The target was the PEGA domain protein from Bremerella.

Target sequence: MKTHAFSSLLVLLCLLFSGCGGNGIPRAAVQGTVTLDGKPIESGVIMFIPETVAPVALKITGGHYDSESDVNDRRGAVIGHCSVQIFANRPTGRSYTDVMTGEKMEETKQFVPAKYNERTELTAEVEAGRQTIDFHLES

Starting minibinder: MDEFLERMFRELKREFPGVTREEFREVLEEAEREDPEFLEDMLEFMERVRGGEEDESDFEVLYYIFLYYFRRYRERRRRRR

A model of the two together, with the target as the first chain:
Amino acid sequence: MKTHAFSSLLVLLCLLFSGCGGNGIPRAAVQGTVTLDGKPIESGVIMFIPETVAPVALKITGGHYDSESDVNDRRGAVIGHCSVQIFANRPTGRSYTDVMTGEKMEETKQFVPAKYNERTELTAEVEAGRQTIDFHLES
Amino acid sequence: MDEFLERMFRELKREFPGVTREEFREVLEEAEREDPEFLEDMLEFMERVRGGEEDESDFEVLYYIFLYYFRRYRERRRRRR
């Protein structure tokens, strides 16, 4: 009789470990526009970083991000207060050949000020439901 | 499998020239334990690359998630000194 109880507990534990992220953590769909000096950021990454759980990273395409259409994280941002980081690179117009692989590589450079990524001053309050959160950055 | 991780390490080394493969591995293992969704996203990306469907922005998303964990790791080590 007691061995059956241990087996049931072990199966329950396995089910808990089989759970993937987001279980029990409230999330909401977010989308918005991202500009720098009035111009859309054509390609980049926006991260929503809550205090106590894993970050959520979304693509910026054509100056826009949308968690419901992002292949990397359709679950949305964690509800609550978070820090926000925005990254973008642009080609410099120069190329180089990787000496190890022989591949032609395009040189790129980060152009979003550090106060919006590494040393971010950006925050967001994510609430239940689907919402728009826009970021109009200035260099 | 190793191709994606090698690319990620190359990008990390460009930004942090002193990083070692041991540090990279430790951070990756920590990130996978704390963020199972990150592991799933990496595996899905690798499968798409093998199918010939890769997007540079998808790699960047994964790299910046890793970088979050890497910087956190480095900050913890700095505070202990």

All structures and effects on binding described here were computed predictions, not measurements.

The first candidate made the replacements E44I and D55E in the binder. Glu44 had no lasting contact with the target, while Asp55, in a loop, formed a salt bridge with target Lys59. The pair was predicted to make the binder bind no differently, so the starting design was kept. Ile44 made no steady contact either, and the longer Glu55 only grazed Lys59, suggesting that this salt bridge was dispensable.

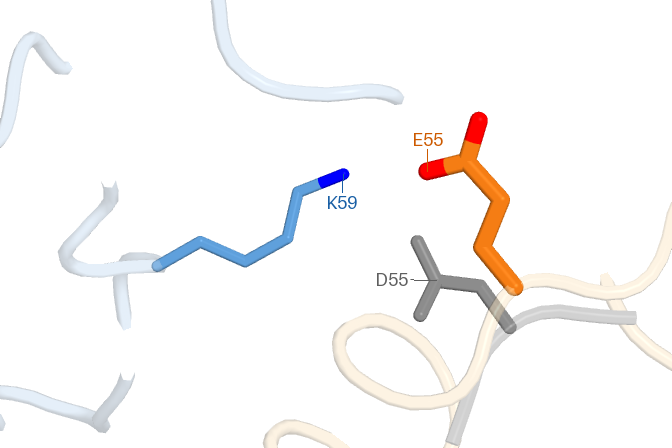
D55E beside target Lys59, with the old side chain in gray, the new one in orange and the target in blue. Throughout, dashed lines are the polar contacts of just the one model drawn; a bond that most other predictions lack is treated as absent in the text.

Next came Y64I and R71Y, both on binder helix 4. Tyr64 had rested against target Val45 and Phe87 and hydrogen-bonded to Asn89, and Arg71 had paired with target Glu118. The variant's modelled grip was far looser than before. Ile64 kept nonpolar contacts and reached target Met47 but offered no hydrogen bond, and Tyr71 merely brushed Phe87. Binder Asp58 also lost its salt bridge to target Lys59. The missing polar links probably mattered, though neither replacement could be blamed alone.

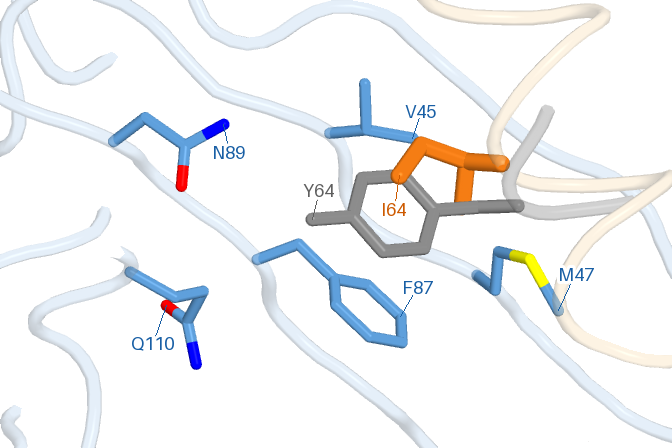
Y64I among target Val45, Met47, Phe87 and Asn89.

E60M replaced a helix 4 glutamate that lightly touched target Val45 and Asn89. The variant was predicted to be better able to bind and became the best design so far. Met60 touched the same residues just as lightly, so the contacts did not explain the gain. Removing a charge beside a partly nonpolar surface may have helped.

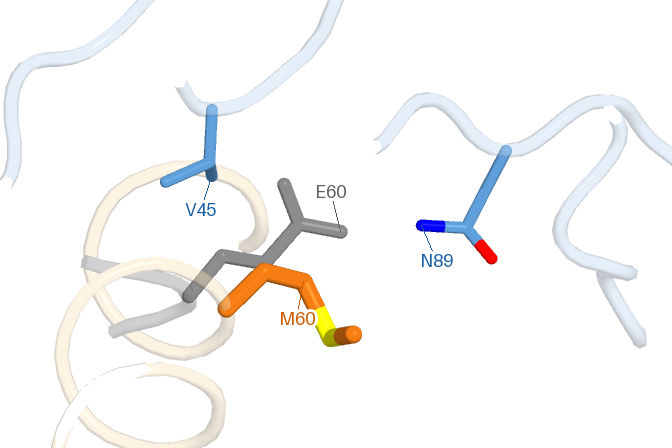
E60M near target Val45 and Asn89.

With Met60 in place, D58E lengthened a helix 4 side chain that formed a salt bridge with target Lys59 and a hydrogen bond with Asn72. Computed binding was on par with that of the best design so far, and Asp58 stayed. Glu58 retained only a faint contact with Asn72, which suggested that the original links contributed little on balance.

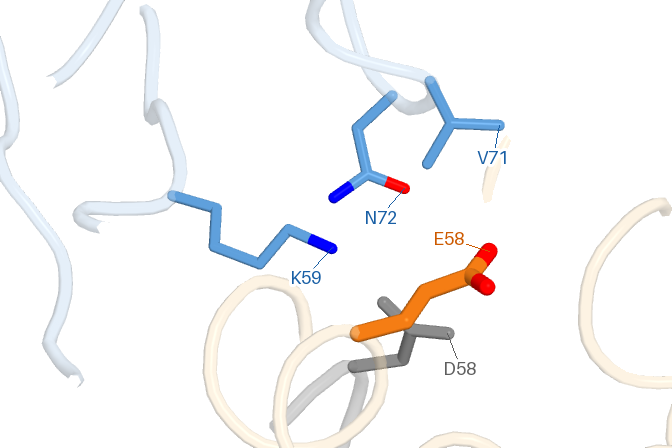
D58E with target Lys59, Val71 and Asn72.

Another candidate combined D41E, Y64F and I65M. Asp41, on helix 3, had skimmed target Asn72, Tyr64 had hydrogen-bonded to target Asn89, and Ile65 had leaned on target Ala57. Binding dropped sharply, according to the model. The binder shifted, and its Tyr69 left target Pro55. Glu41 still only skimmed Asn72, Met65 covered Pro55 and Ala57, and Phe64 kept the ring contacts without the hydrogen bond. The missing hydroxyl was a plausible cause, although this candidate alone could not establish that.

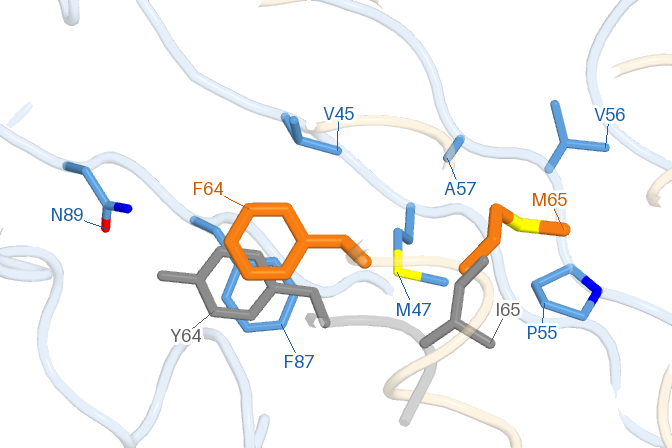
Y64F and I65M with target Val45, Pro55, Ala57, Phe87 and Asn89.

E56T, V61Y and Y68L all altered helix 4. Glu56 had no steady partner, Val61 sat among target Val45, Ala57, Lys59 and Asn72, and Tyr68 lay against target Ile49 and Pro55. The replacements were predicted to make the binder bind worse. Tyr61 added a hydrogen bond to the Ala57 backbone, Leu68 kept the tyrosine's partners, and Thr56 remained unengaged. Contacts elsewhere were lost, including that of binder Tyr64 with Val45, so the altered side chains may have unsettled their neighbours.

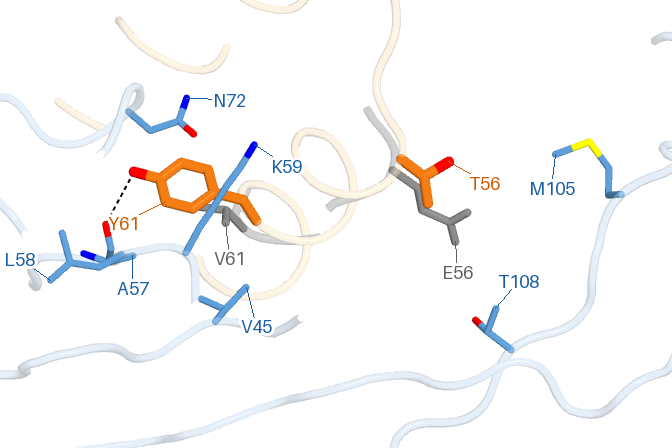
V61Y and E56T with target Val45, Ala57, Lys59 and Asn72.

The next candidate carried R10K, V61F and Y69F. Arg10, on helix 1, had paired with target Asp98, Val61 had nestled against the target's strands, and Tyr69 had touched target Pro55. The predicted grip was no tighter or looser than before, and nothing was kept. Lys10 preserved the salt bridge, Phe61 additionally reached target Leu58, and Phe69 made only glancing contacts. Position 61 apparently had room for a ring, although binder Asp55 and Ser57 lost their hold on target Lys59.

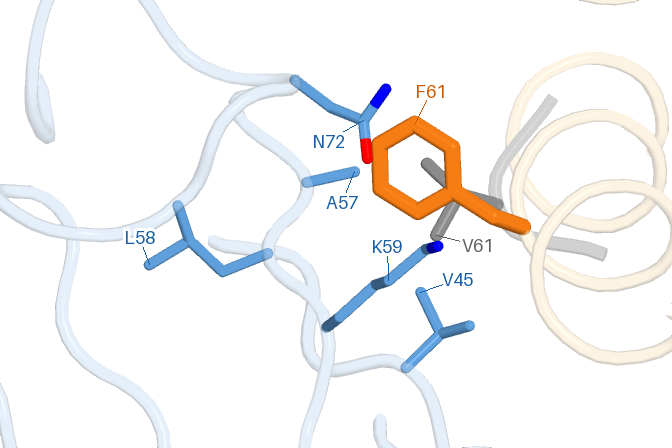
V61F among target Val45, Ala57, Leu58, Lys59 and Asn72.

D41Y and Y68I replaced the aspartate near target Asn72 and the tyrosine lying on target Ile49 and Pro55. Modelled binding was far worse than that of the best design so far. Tyr41 pressed against Asn72 and Ile68 added target Met47, but the binder moved and its Val61 lost target Ala57. A branched side chain may have been a poor substitute for the flat ring, though Tyr41 could also have driven the movement.

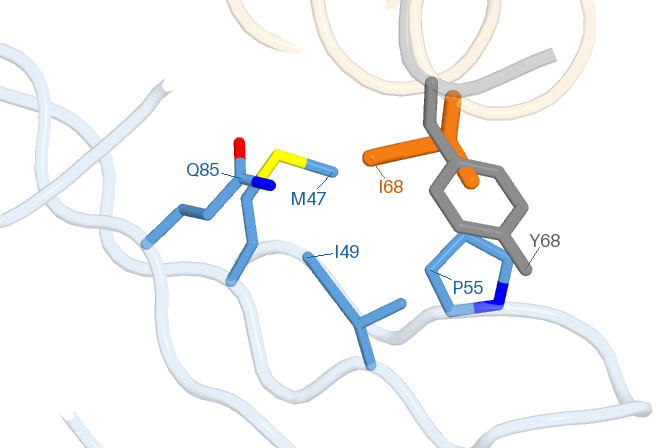
Y68I beside target Met47, Ile49 and Pro55.

Y64F was then paired with Y69H, changing the binder tyrosines that hydrogen-bonded to target Asn89 and rested on target Pro55, respectively. Predicted binding fell steeply. Phe64 again lacked the hydrogen bond, and His69 scarcely reached target Ala54. The binder settled differently, bringing its Asp41 close to the like charge of target Asp73. Another large loss involving Phe64 strengthened the suspicion that the hydroxyl helped position the helix.

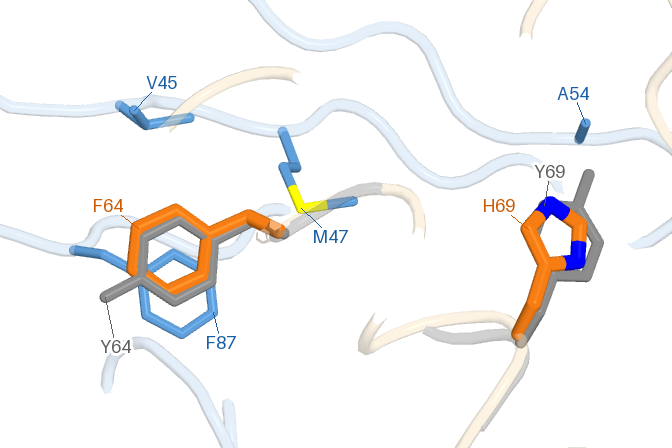
Y64F and Y69H with target Val45, Ala54 and Phe87, the old binder overlaid on the new pose.

E37R, D58N and Y68E each changed a charge. Glu37, on helix 3, had paired with target Arg27, Asp58 had engaged target Lys59 and Asn72, and Tyr68 had covered target Ile49 and Pro55. Together they were predicted to make the binder bind much worse. In a shifted complex, Arg37 paired with target Asp73 but approached the positive Arg75, while Asn58 hydrogen-bonded to the aspartate's former partners. Glu68 put a charge on a nonpolar patch, and binder Arg71 lost its salt bridge to target Glu118. Poorly placed charges were a likely cause.

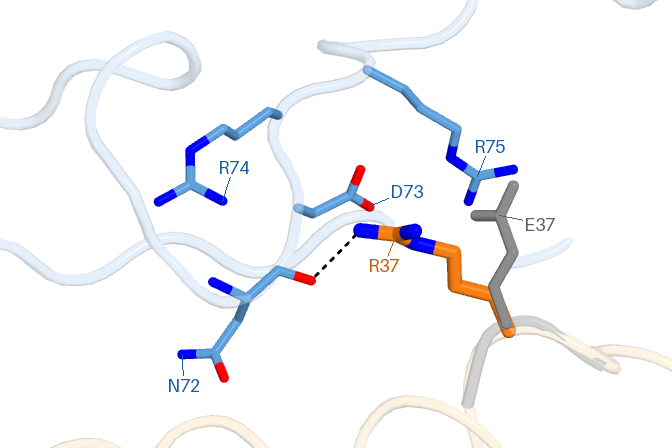
E37R near target Asp73 and Arg75, with the old binder laid onto the new pose.

Y68W and R71E changed the binder's ring on target Ile49 and Pro55 and its arginine opposite target Glu118. The computed grip was much looser than before. Trp68 lay on target Val53, Ala54 and Pro55, leaving Ile49, and Glu71 found no steady partner, as might be expected of an acid near another acid. Binder Tyr64 also lost its hydrogen bond to target Asn89. Either the larger ring or the reversed charge could have been responsible.

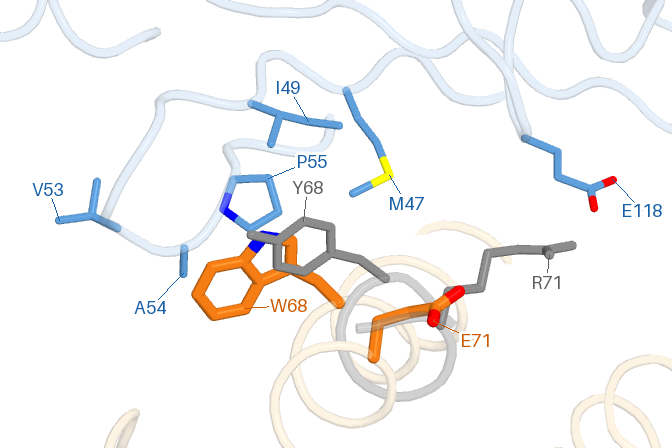
Y68W and R71E with target Ile49, Val53, Ala54, Pro55 and Glu118.

E6D and F38N involved binder residues with little direct contact: Glu6, on helix 1, grazed target Met100, and Phe38, on helix 3, had no regular target partner. The variant was expected to be less able to bind. Asp6 lost its contact, Asn38 brushed target Asn72 and Arg75, and the binder shifted, separating its Tyr69 from target Pro55. Phe38 may have supported the binder's own fold, a role that a small polar residue would fill poorly.

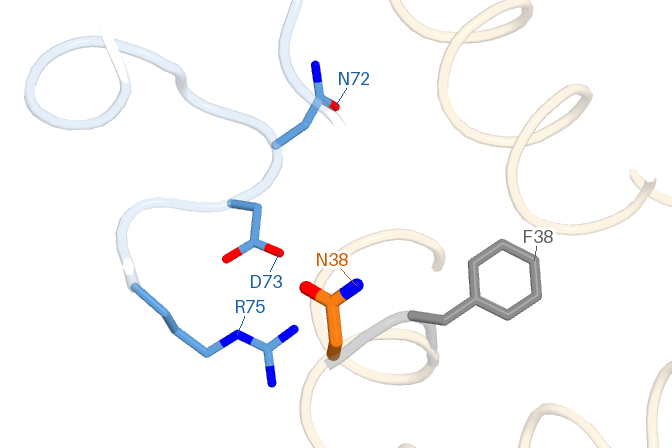
F38N near target Asn72, Asp73 and Arg75, with the old binder superimposed on the new pose.

I65M was tried alone, replacing the helix 4 isoleucine that leaned on target Ala57. Predicted binding matched that of the best design so far, which therefore stood. The flexible Met65 spanned target Pro55 and Ala57, while binder Tyr69 lost Pro55. One nonpolar contact seemed to have been traded for another.

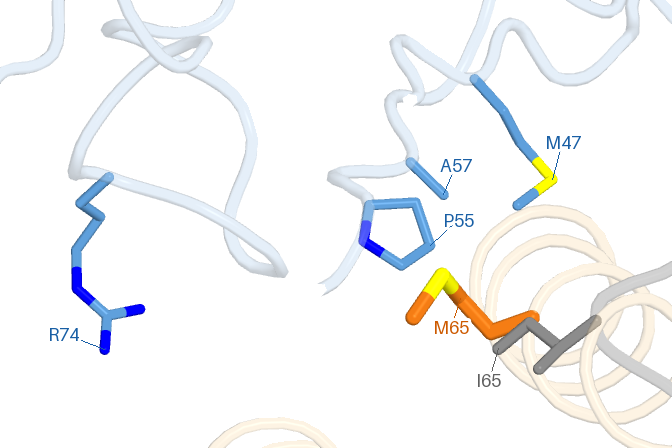
I65M beside target Pro55 and Ala57.

E44K, I65Y and Y69F followed. Glu44 had no steady partner, while Ile65 and Tyr69 touched target Ala57 and Pro55, respectively. Binding held steady in the model, and the replacements were not retained. The binder shifted, with Tyr65 on Pro55 and Ala57, Phe69 on target Ala54 and Pro55, and Lys44 unengaged. This patch appeared to accept several nonpolar shapes.

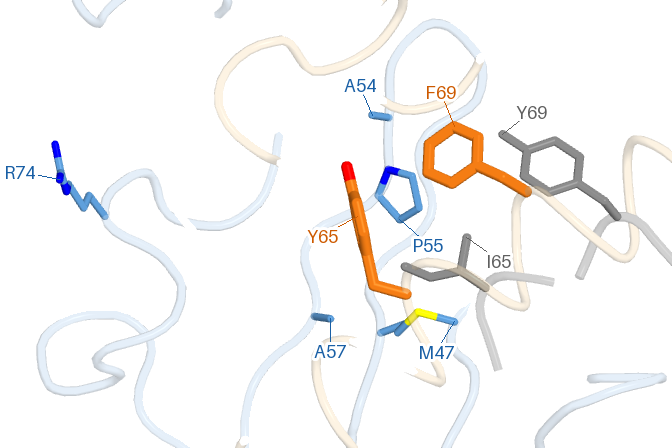
I65Y and Y69F with target Ala54, Pro55 and Ala57.

D41E and I65M were then combined, at the binder positions that skimmed target Asn72 and touched target Ala57. They were predicted to make the binder bind better, and both joined Met60 in the best design so far. Glu41 settled against Asn72 and formed a salt bridge with target Arg74, while Met65 again spanned Pro55 and Ala57. Binder Glu37 and Tyr69 lost their links to target Arg27 and Pro55. Because I65M alone had been neutral, the gain probably came from glutamate's longer reach, at least alongside Met65. The earlier candidate with D41E, Y64F and I65M differed from this one only at position 64, which tied its large predicted loss to the missing hydroxyl.

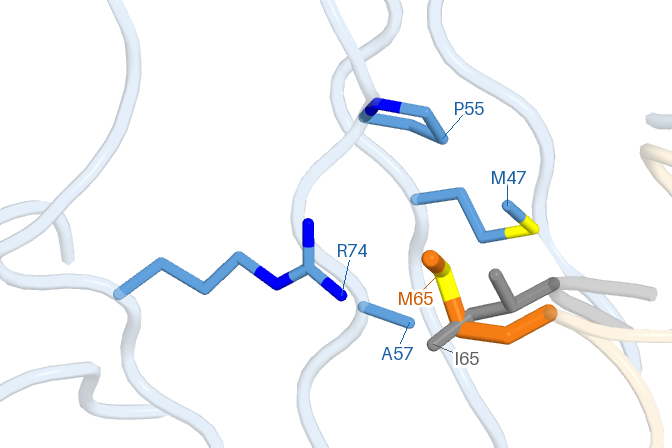
I65M with target Met47, Pro55, Ala57 and Arg74.

E3W, S57G and R81Q were made on that design. Glu3, on helix 1, had grazed target Thr101, Ser57, on helix 4, had rested against target Lys59, and the terminal Arg81 had no lasting contact. The modelled grip was tighter than before, and all three were kept. Neither Trp3 nor Gln81 engaged the target steadily, and Gly57 hardly reached Lys59. The contacts did not explain the gain, and no single replacement could be credited.

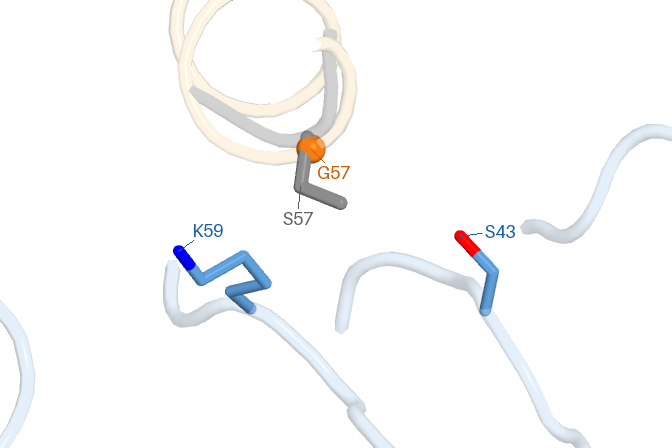
S57G near target Ser43 and Lys59.

That candidate was the best overall. It carried E3W, D41E, S57G, E60M, I65M and R81Q, had a confidently modelled interface, and was predicted to bind far better than the starting design.

Final sequence: MDWFLERMFRELKREFPGVTREEFREVLEEAEREDPEFLEEMLEFMERVRGGEEDEGDFMVLYYMFLYYFRRYRERRRRRQ

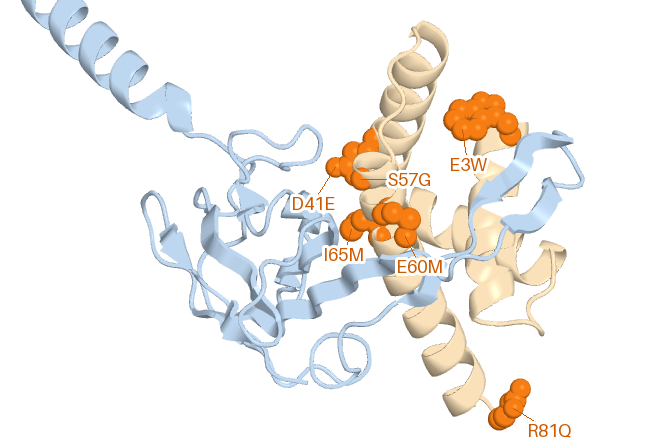
The whole final complex, with the target in pale blue, the binder in pale orange and the side chains that differ from the start as orange spheres.

For this target, the predictions favored a largely nonpolar face on binder helix 4, held in place by polar links. The clearest preference was tyrosine at position 64, with its ring on target Val45 and Phe87 and its hydroxyl reaching Asn89. Binder Tyr68, on target Met47, Ile49 and Pro55, and binder Arg71, opposite target Glu118, also seemed worth preserving, although they were only replaced alongside other residues. Binder Val61 and Met65 completed the packing around target Ala57, with some freedom of shape, and methionine was preferred to glutamate at position 60.

Around that face, the predictions favored acidic binder residues opposite the target's basic ones: Glu41 and Asp35 at Arg74, Glu37 at Arg75, and the more forgiving Asp55 and Asp58 at Lys59. They argued against removing the Tyr64 hydroxyl and, less conclusively, against resizing or charging position 68, reversing the charge at 37 or 71, or making Phe38 polar.